# A two-helix minibinder against an aldehyde dehydrogenase

A tryptophan, with its broad indole ring, is the landmark of this mostly helical site on an aldehyde dehydrogenase from Candidatus Paracaedibacteraceae. The binder is a 66-residue miniprotein.

Target sequence, possibly a single domain: MSADSVSILNELIQITKDSEEGFRTAAENVKEPSLKQLFLEKAESCNSAITDLQRKVKEIGSRPAESGSLLGAMHRVWVSIKGTLTGQDDLAILRECERGEDAIKAAYAKALKSNLSEEIRPLIQKQYDGVIKDHDTIRDLRDKYANAQ

Starting binder: EIEFSEEEEREFRRYAERFIELAEKIEERARSGDGDIDKLIRAAEKLFDAMREFYYKRFEEYFRNQ

This is the structural model for those sequences.
């Protein structure tokens, strides 16, 4: 296995961990119960994706990443500020979620363009397809909330 | 795992520290209702966007070198 594949997997683990924690923070900051439930479900999906990535790193014989990034921690602070300042404006929180989903979608797309081993590529492609669906769901909700204003 | 140089890590940490300071000021002024909070919000947003750009530029460089 190439060391590049391990590094790519660990980077995806880190950014997906940021996304999981971001959805949990967003759930704390929205008013609409259906959005709160959706964000908690997205967080659980992220957790499942992280587990699969970590398992693959262990199978390669390396130590998997276990934590998010400082950037992700700063983003969660920003989401909490927005929730406080806007009185839990669900549209504002959706916009920040979409920004986060743009980043994870871009990270997966770049990973797939890199020289991934054939052993790993199917897992990353499957997760990327899910990331696209999640991004589009958030965008559609943001549009719905923007139109209702 | 993306590796920052010692200089890059110091720069990113400096941005993060300033962002936390702005966040604390924003929360304080929102709670008290005093002062011009809009300028602080714009500064925090610009700083967060700079941190995001810095992080993902490093990520792009890593994948270009694969």
């Amino acid at each position: 296995m190439s060391a590049d594949s391990v590094s790519i997997l660990n980077e995806l683990i880190q950014i997906t961990k940021d996304s999981e924690e971001g959805f949990r923070t967003a759930a704390e900051n929205v008013k609409e119960p259906s959005l709160k439930q959706l964000f908690l479900e997205k967080a659980e999906s992220c957790n499942s994706a992280i587990t699969d990535l970590q398992r693959k790193v262990k199978e390669i014989g390396s130590r998997p990443a276990e934590s998010g990034s400082l950037l992700g921690a700063m983003h969660r602070v920003w989401v909490s500020i927005k929730g406080t300042l806007t009185g839990q404006d669900d549209l504002a929180i959706l916009r920040e979620c979409e920004r986060g989903e743009d980043a994870i979608k871009a990270a997966y797309a770049k990973a797939l363009k890199s020289n991934l081993s054939e052993e790993i590529r199917p897992l990353i492609q499957k997760q990327y397809d899910g990331v696209i669906k999640d991004h589009d769901t958030i965008r559609d909700l943001r549009d719905k909330y923007a139109n209702a204003q | 795992e993306i590796e920052f140089s010692e200089e890059e890590e110091r720069e990113f940490r400096r941005y993060a520290e300033r962002f936390i300071e702005l966040a604390e000021k924003i929360e304080e002024r929102a709670r008290s209702g005093d002062g011009d909070i809009d300028k602080l919000i714009r500064a925090a947003e610009k700083l967060f966007d700079a941190m995001r750009e810095f992080y993902y530029k490093r990520f792009e460089e890593y994948f270009r070198n694969q």

Every structure and binding outcome here is computed, and none is measured. Each mutant is compared with its parent, the best design so far. Changes are always in the binder, and target residues are identified as such.

## The binder's two helices

Is binding lost with I26V?

Yes, predicted binding declines, and the starting design remains the parent. The change removes one carbon from a side chain on helix 1. Neither design can be placed reliably on the target, so contacts cannot explain the difference.

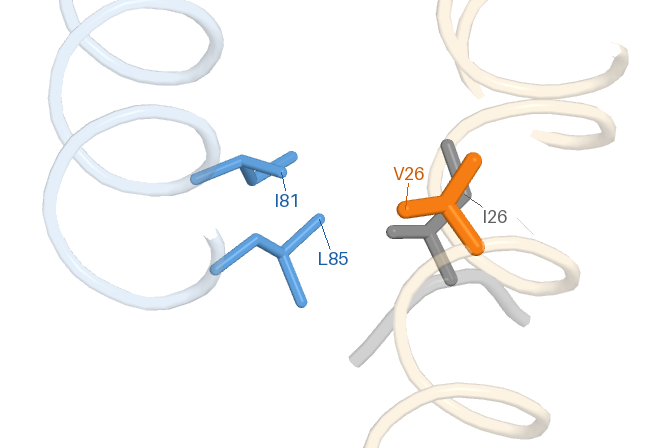
I26V near target I81 and L85, with the old side chain gray, the new one orange and target residues blue. Dashes in these pictures mark polar contacts in a single prediction; a bond that most other predictions lack is treated as absent in the text.

Do F19M, I37V and Y55L together hurt binding?

Yes, binding is predicted to suffer, and all three are dropped. Each helix gives up an aromatic ring, and position 37 on helix 2 shrinks. With the binding geometry still uncertain, no single change can be blamed.

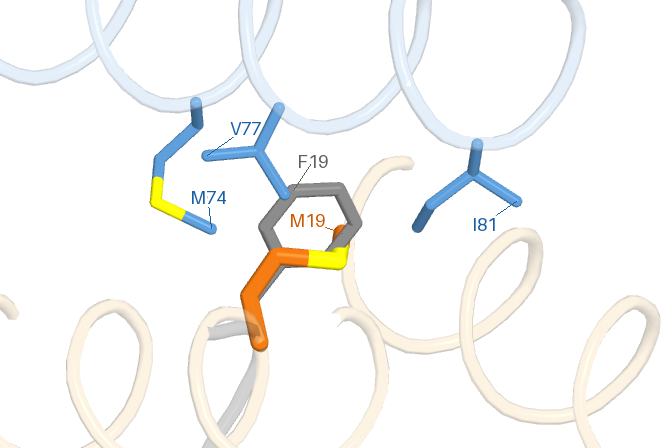
F19M near target M74, V77 and I81, with the old binder laid onto the new pose.

Do F48L and Y56L make the association less stable?

No, the modelled association becomes more stable, and this mutant becomes the parent. The binder now has a credible position on the target. On helix 2, L48 nestles against target M74, H75 and W78, while L56 grazes target A103, A106 and K110. Leucines may let the helix settle where aromatic rings are too bulky, though either change could be responsible.

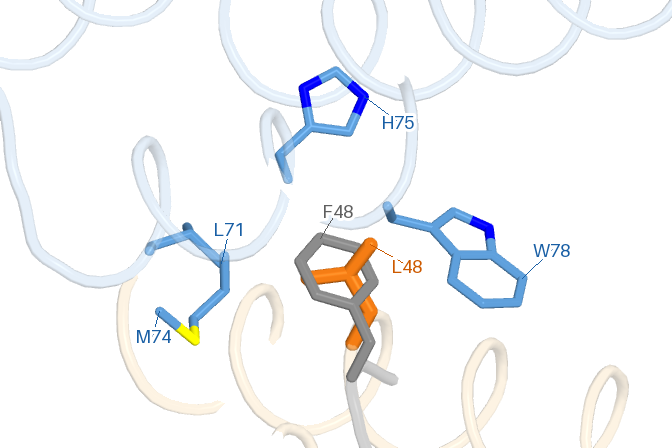
F48L among target L71, M74, H75 and W78.

## Around the target's tryptophan

How would F19Y, L56S and F59I change engagement with the target?

They weaken predicted engagement greatly, and the parent stays. In the parent, F19 on helix 1 lies against target M74, V77 and W78. On helix 2, L56 makes only light contact, and F59 meets target E11, A107 and K110. The mutant has no dependable placement. Added hydroxyls and the loss of a ring could each disturb the nonpolar packing.

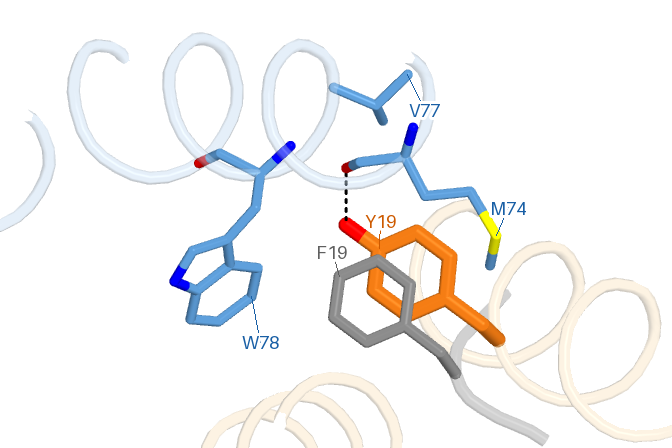
F19Y beside target M74, V77 and W78.

Could I41H weaken the interaction?

Yes, it is predicted to, so I41 stays. This helix 2 isoleucine rests on target W78 and L85, and with histidine the docking becomes uncertain. A polar ring may be a poorer match for those greasy neighbours, at least in this parent.

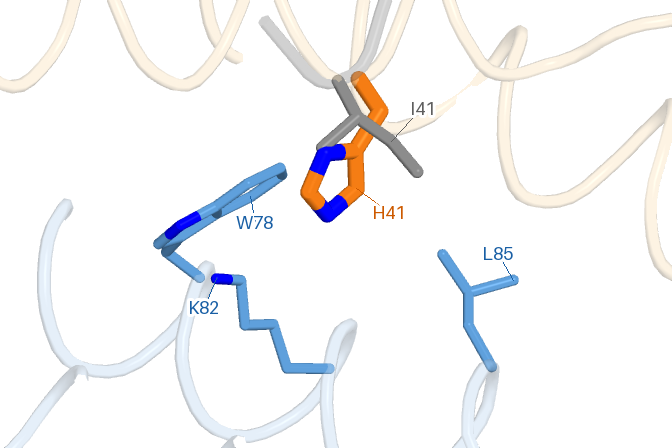
I41H near target W78, K82 and L85.

Is binding lost with F19H?

Yes, predicted binding falls sharply, and F19 is retained. Its packing against target M74, V77 and W78 gives way to an unresolved complex. Histidine is also flat and aromatic, but smaller and more polar, which suggests that this patch needs a hydrophobic surface as well as a ring shape.

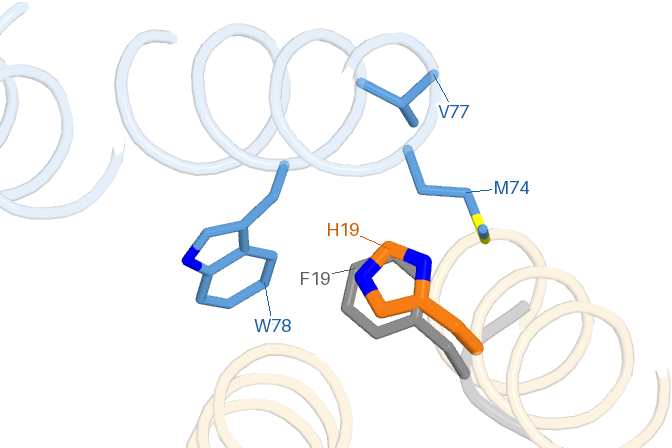
F19H beside target M74, V77 and W78.

## The target's charged residues

Would E1K, I2L and F59Y hurt binding?

Yes, computed binding suffers, and none is kept. In the parent's opening loop, E1 brushes target S7 and I2 leans on target E11. F59 also touches target E11, along with A107 and K110. The mutant cannot be positioned with confidence, and the effects of the charge reversal, altered branching and added hydroxyl cannot be separated.

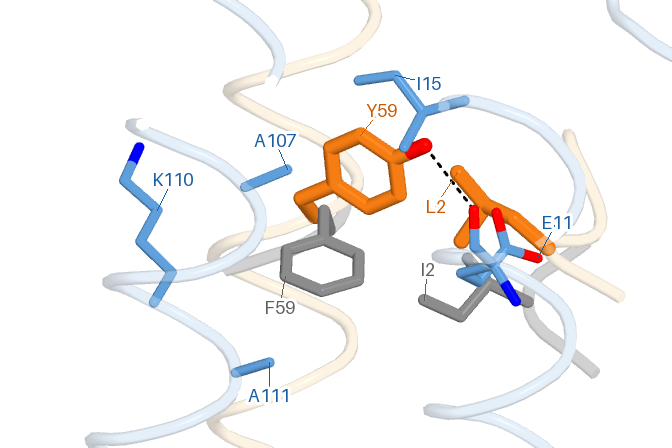
F59Y and I2L with target E11, I15, A107, K110 and A111.

Does E60Y make the association less stable?

Yes, the predicted association is less stable, so E60 remains. This helix 2 glutamate lies along target K110 and forms a salt bridge with it. Neutral tyrosine cannot supply that charge pairing, which may be why the mutant lacks a well-defined pose.

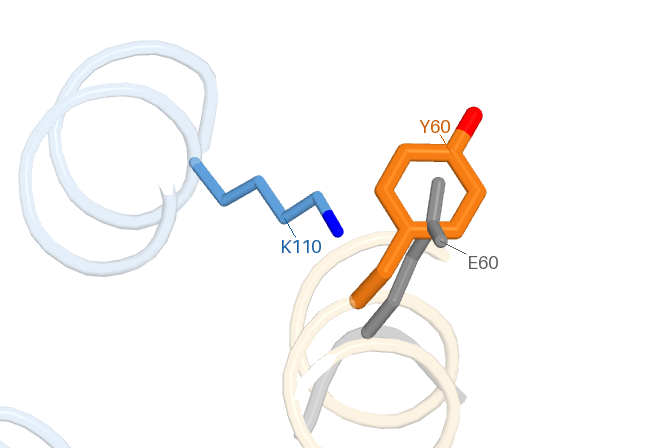
E60Y next to target K110.

How would E45V change the binder's engagement?

It weakens modelled engagement severely and is discarded. E45 on helix 2 rests against target W78 and makes a salt bridge with target K82, although it also sits near the negative target E96. Valine removes that possible repulsion, yet no reliable complex emerges. The bridge probably matters more than the repulsion, and valine is also a poorer helix former.

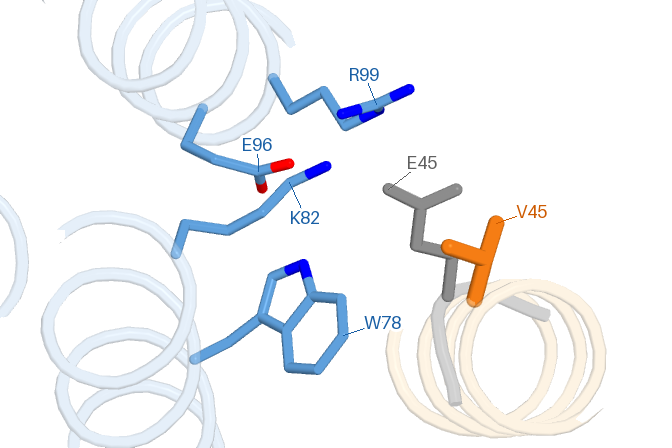
E45V laid onto the parent's pose, near target W78, K82, E96 and R99.

Could E45D weaken the interaction?

Yes, the prediction is a weaker interaction, and the parent keeps E45. The loss is smaller than with valine, though the placement is again uncertain. Keeping the negative charge appears to help, but in this parent a side chain one carbon shorter may reach target K82 and W78 less easily.

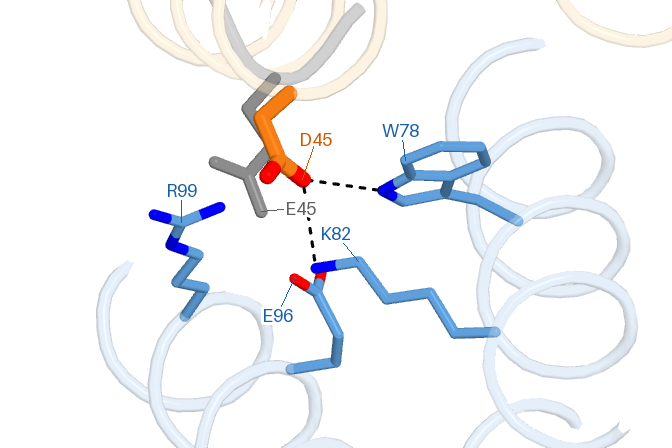
E45D near target W78, K82, E96 and R99.

Is binding lost with Y55R?

No, predicted binding improves, and R55 is carried forward. On helix 2, the tyrosine hydrogen-bonds to target E11 and Q14. Arginine trades those bonds for a salt bridge with target D18 and a hydrogen bond to target S69, while still touching target L71. Its long stem and charged tip plausibly suit this mixed surface. Elsewhere, binder Y62 gains a hydrogen bond to target D4.

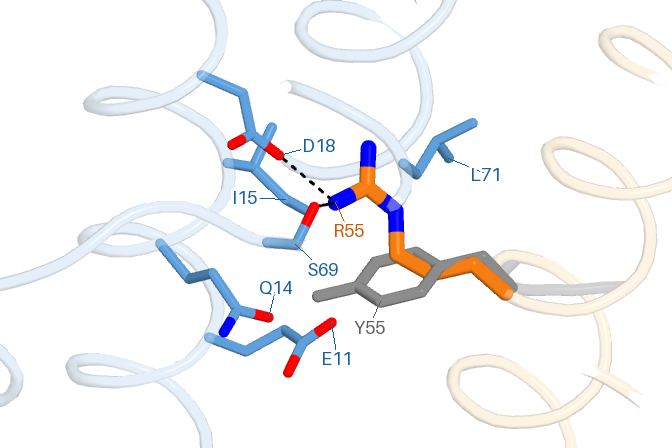
Y55R among target E11, Q14, D18, S69 and L71.

## The middle and edges of the interface

Do A23D and L48I hurt binding?

Yes, predicted binding suffers badly, and both are dropped. In the parent, A23 on helix 1 just reaches target V77 and I81, and L48 fits against target M74, H75 and W78. The mutant has no trustworthy pose. Aspartate would put a charge beside nonpolar residues, while isoleucine branches closer to the backbone than leucine. Either could spoil the fit.

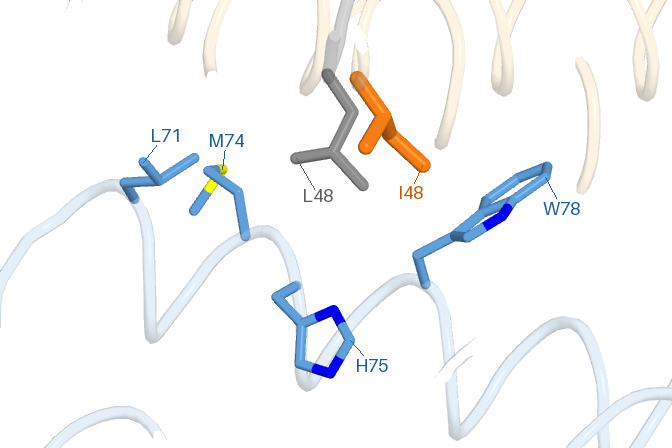
L48I laid onto the parent's pose, among target L71, M74, H75 and W78.

Does F63L make the association less stable?

No, the computed association becomes more stable, and L63 joins the parent. Near the end of helix 2, leucine touches the same target residues as phenylalanine: I8, K110, A111 and S114. Binder L56, however, gains packing against target A107. The smaller side chain may let the helix seat better, with an effect two turns away.

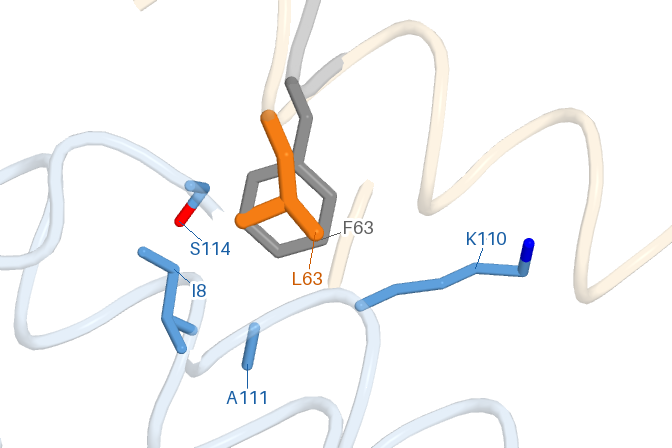
F63L among target I8, K110, A111 and S114.

How would I41Y, L48Y and Y62Q change engagement?

Predicted engagement is far weaker, and the parent stands. All three lie on helix 2, where I41 and L48 flank target W78 and Y62 contacts target D4 and S7. The mutant finds no convincing position. Two tyrosines may crowd the tryptophan, although losing the ring at 62 could also contribute.

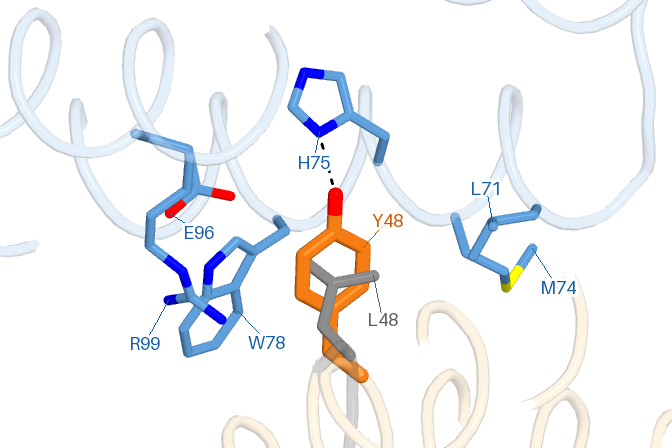
L48Y near target M74, H75, W78, E96 and R99.

Could A23F, R52S and L63A weaken the interaction?

Yes, they are expected to weaken it greatly, and none is kept. R52 on helix 2 lies against target L71 and hydrogen-bonds to target H75, whereas serine only skims target L71 and A103. A63 retains just a faint touch on target S114. F23 packs more fully than alanine, against target V77 and I81, but binder F19, I20 and I26 lose contact with target V77, M74 and L85, respectively. The new ring may prop helix 1 away. Added packing by binder E45, R55 and F59 does not make up the difference.

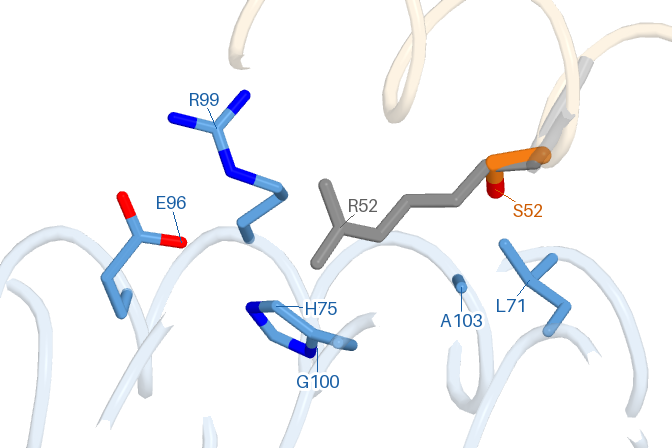
R52S near target L71, H75, E96, R99 and A103.

Is binding lost with E27V and I41H?

No, predicted binding is roughly preserved, though the parent is not replaced. Position 27 on helix 1 touches target I81 with either side chain. H41 keeps contact with target W78 but loses target L85, and binder F12 and I26 lose target L71 and L85, respectively. The contacts do not explain why I41H is tolerated here. Either V27 or the improved parent may cushion it.

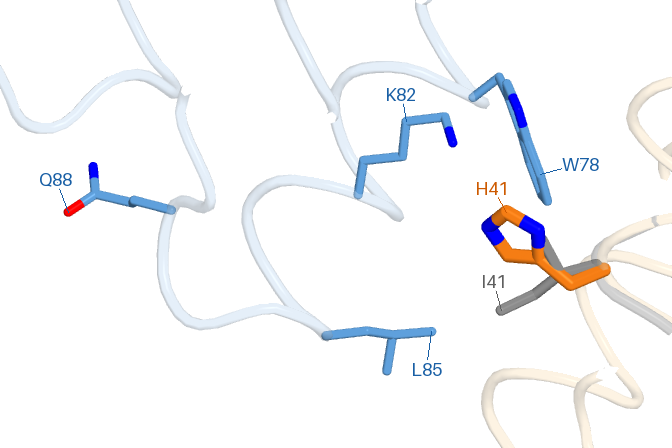
I41H near target W78, K82, L85 and Q88.

Would E1F, E45D and Y62W hurt binding?

No, they help predicted binding, and all three are carried forward. F1 swaps a hydrogen bond to target Q14 for packing on target N10 and Q14. W62 gives up a hydrogen bond to target D4 but spreads across target D4, S7 and I8. D45, still near target E96, keeps the bridge to target K82, adds one to target R99 and hydrogen-bonds to target W78. Elsewhere, R52 gains contact with target A103 and L63 loses target A111. Since E45D alone fares worse in an earlier parent, either its value depends on context or the aromatic changes outweigh its cost.

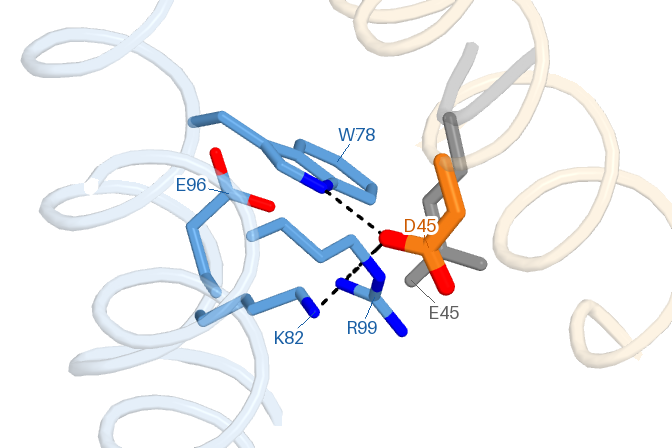
E45D with target W78, K82, E96 and R99.

Do I20M and E27K make the association less stable?

No, the modelled association becomes more stable, and both helix 1 changes are kept. The longer, flexible M20 maintains isoleucine's contact with target M74 and also reaches target V77. K27 rests on target I81, as the glutamate does, with no new salt bridge. The extra packing is a plausible cause, but neither change is tested alone.

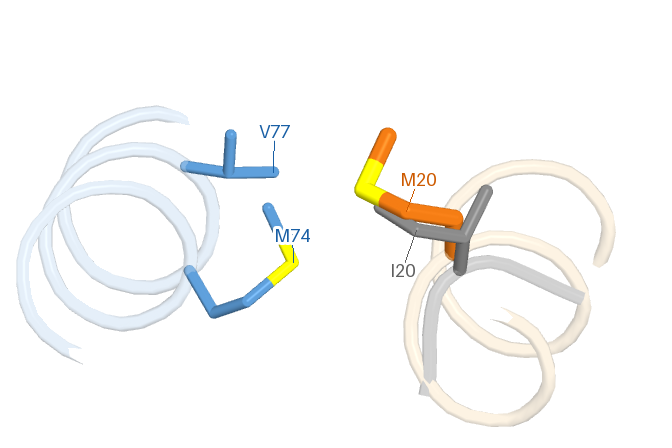
I20M beside target M74 and V77.

## The whole interface

This last mutant is the best design overall, with a confidently modelled interface and far better predicted binding than the start. It carries E1F, I20M, E27K, E45D, F48L, Y55R, Y56L, Y62W and F63L.

Final binder: FIEFSEEEEREFRRYAERFMELAEKIKERARSGDGDIDKLIRAADKLLDAMREFRLKRFEEWLRNQ

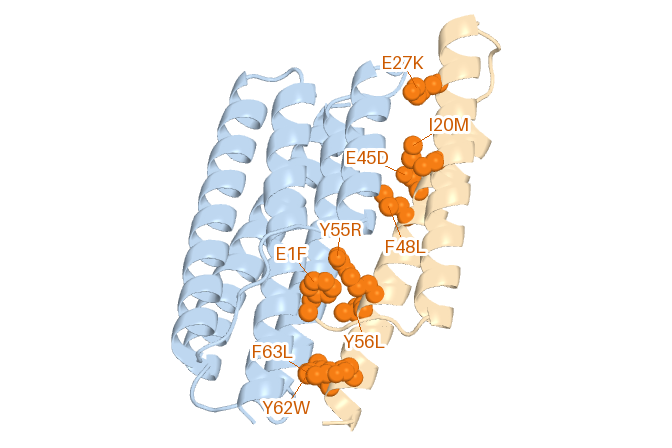
The final complex, with the target pale blue, the binder pale orange and side chains that differ from the start as orange spheres.

The predictions favor a well-fitted hydrophobic cover over target M74, V77, W78 and L85, supplied by binder F19, M20, I26, I41 and L48. The clearest case is position 19, where phenylalanine does far better than histidine. Farther along helix 2, L56, F59, W62 and L63 cover a second patch around target I8, A107 and K110, with leucine preferred to phenylalanine at 63.

Around this packing, they favor complementary charges: an acid at 45 for target K82 and R99, arginine at 55 for target D18, and glutamate at 60 for target K110. In the final model, R52 also bonds to target H75 and E96.

They argue against a polar ring at 19 and against removing the acid at 45 or 60. Less certainly, because these changes come in groups, they also disfavor charge or bulk at 23, aromatic or beta-branched residues at 48, and very short side chains at 52 and 63.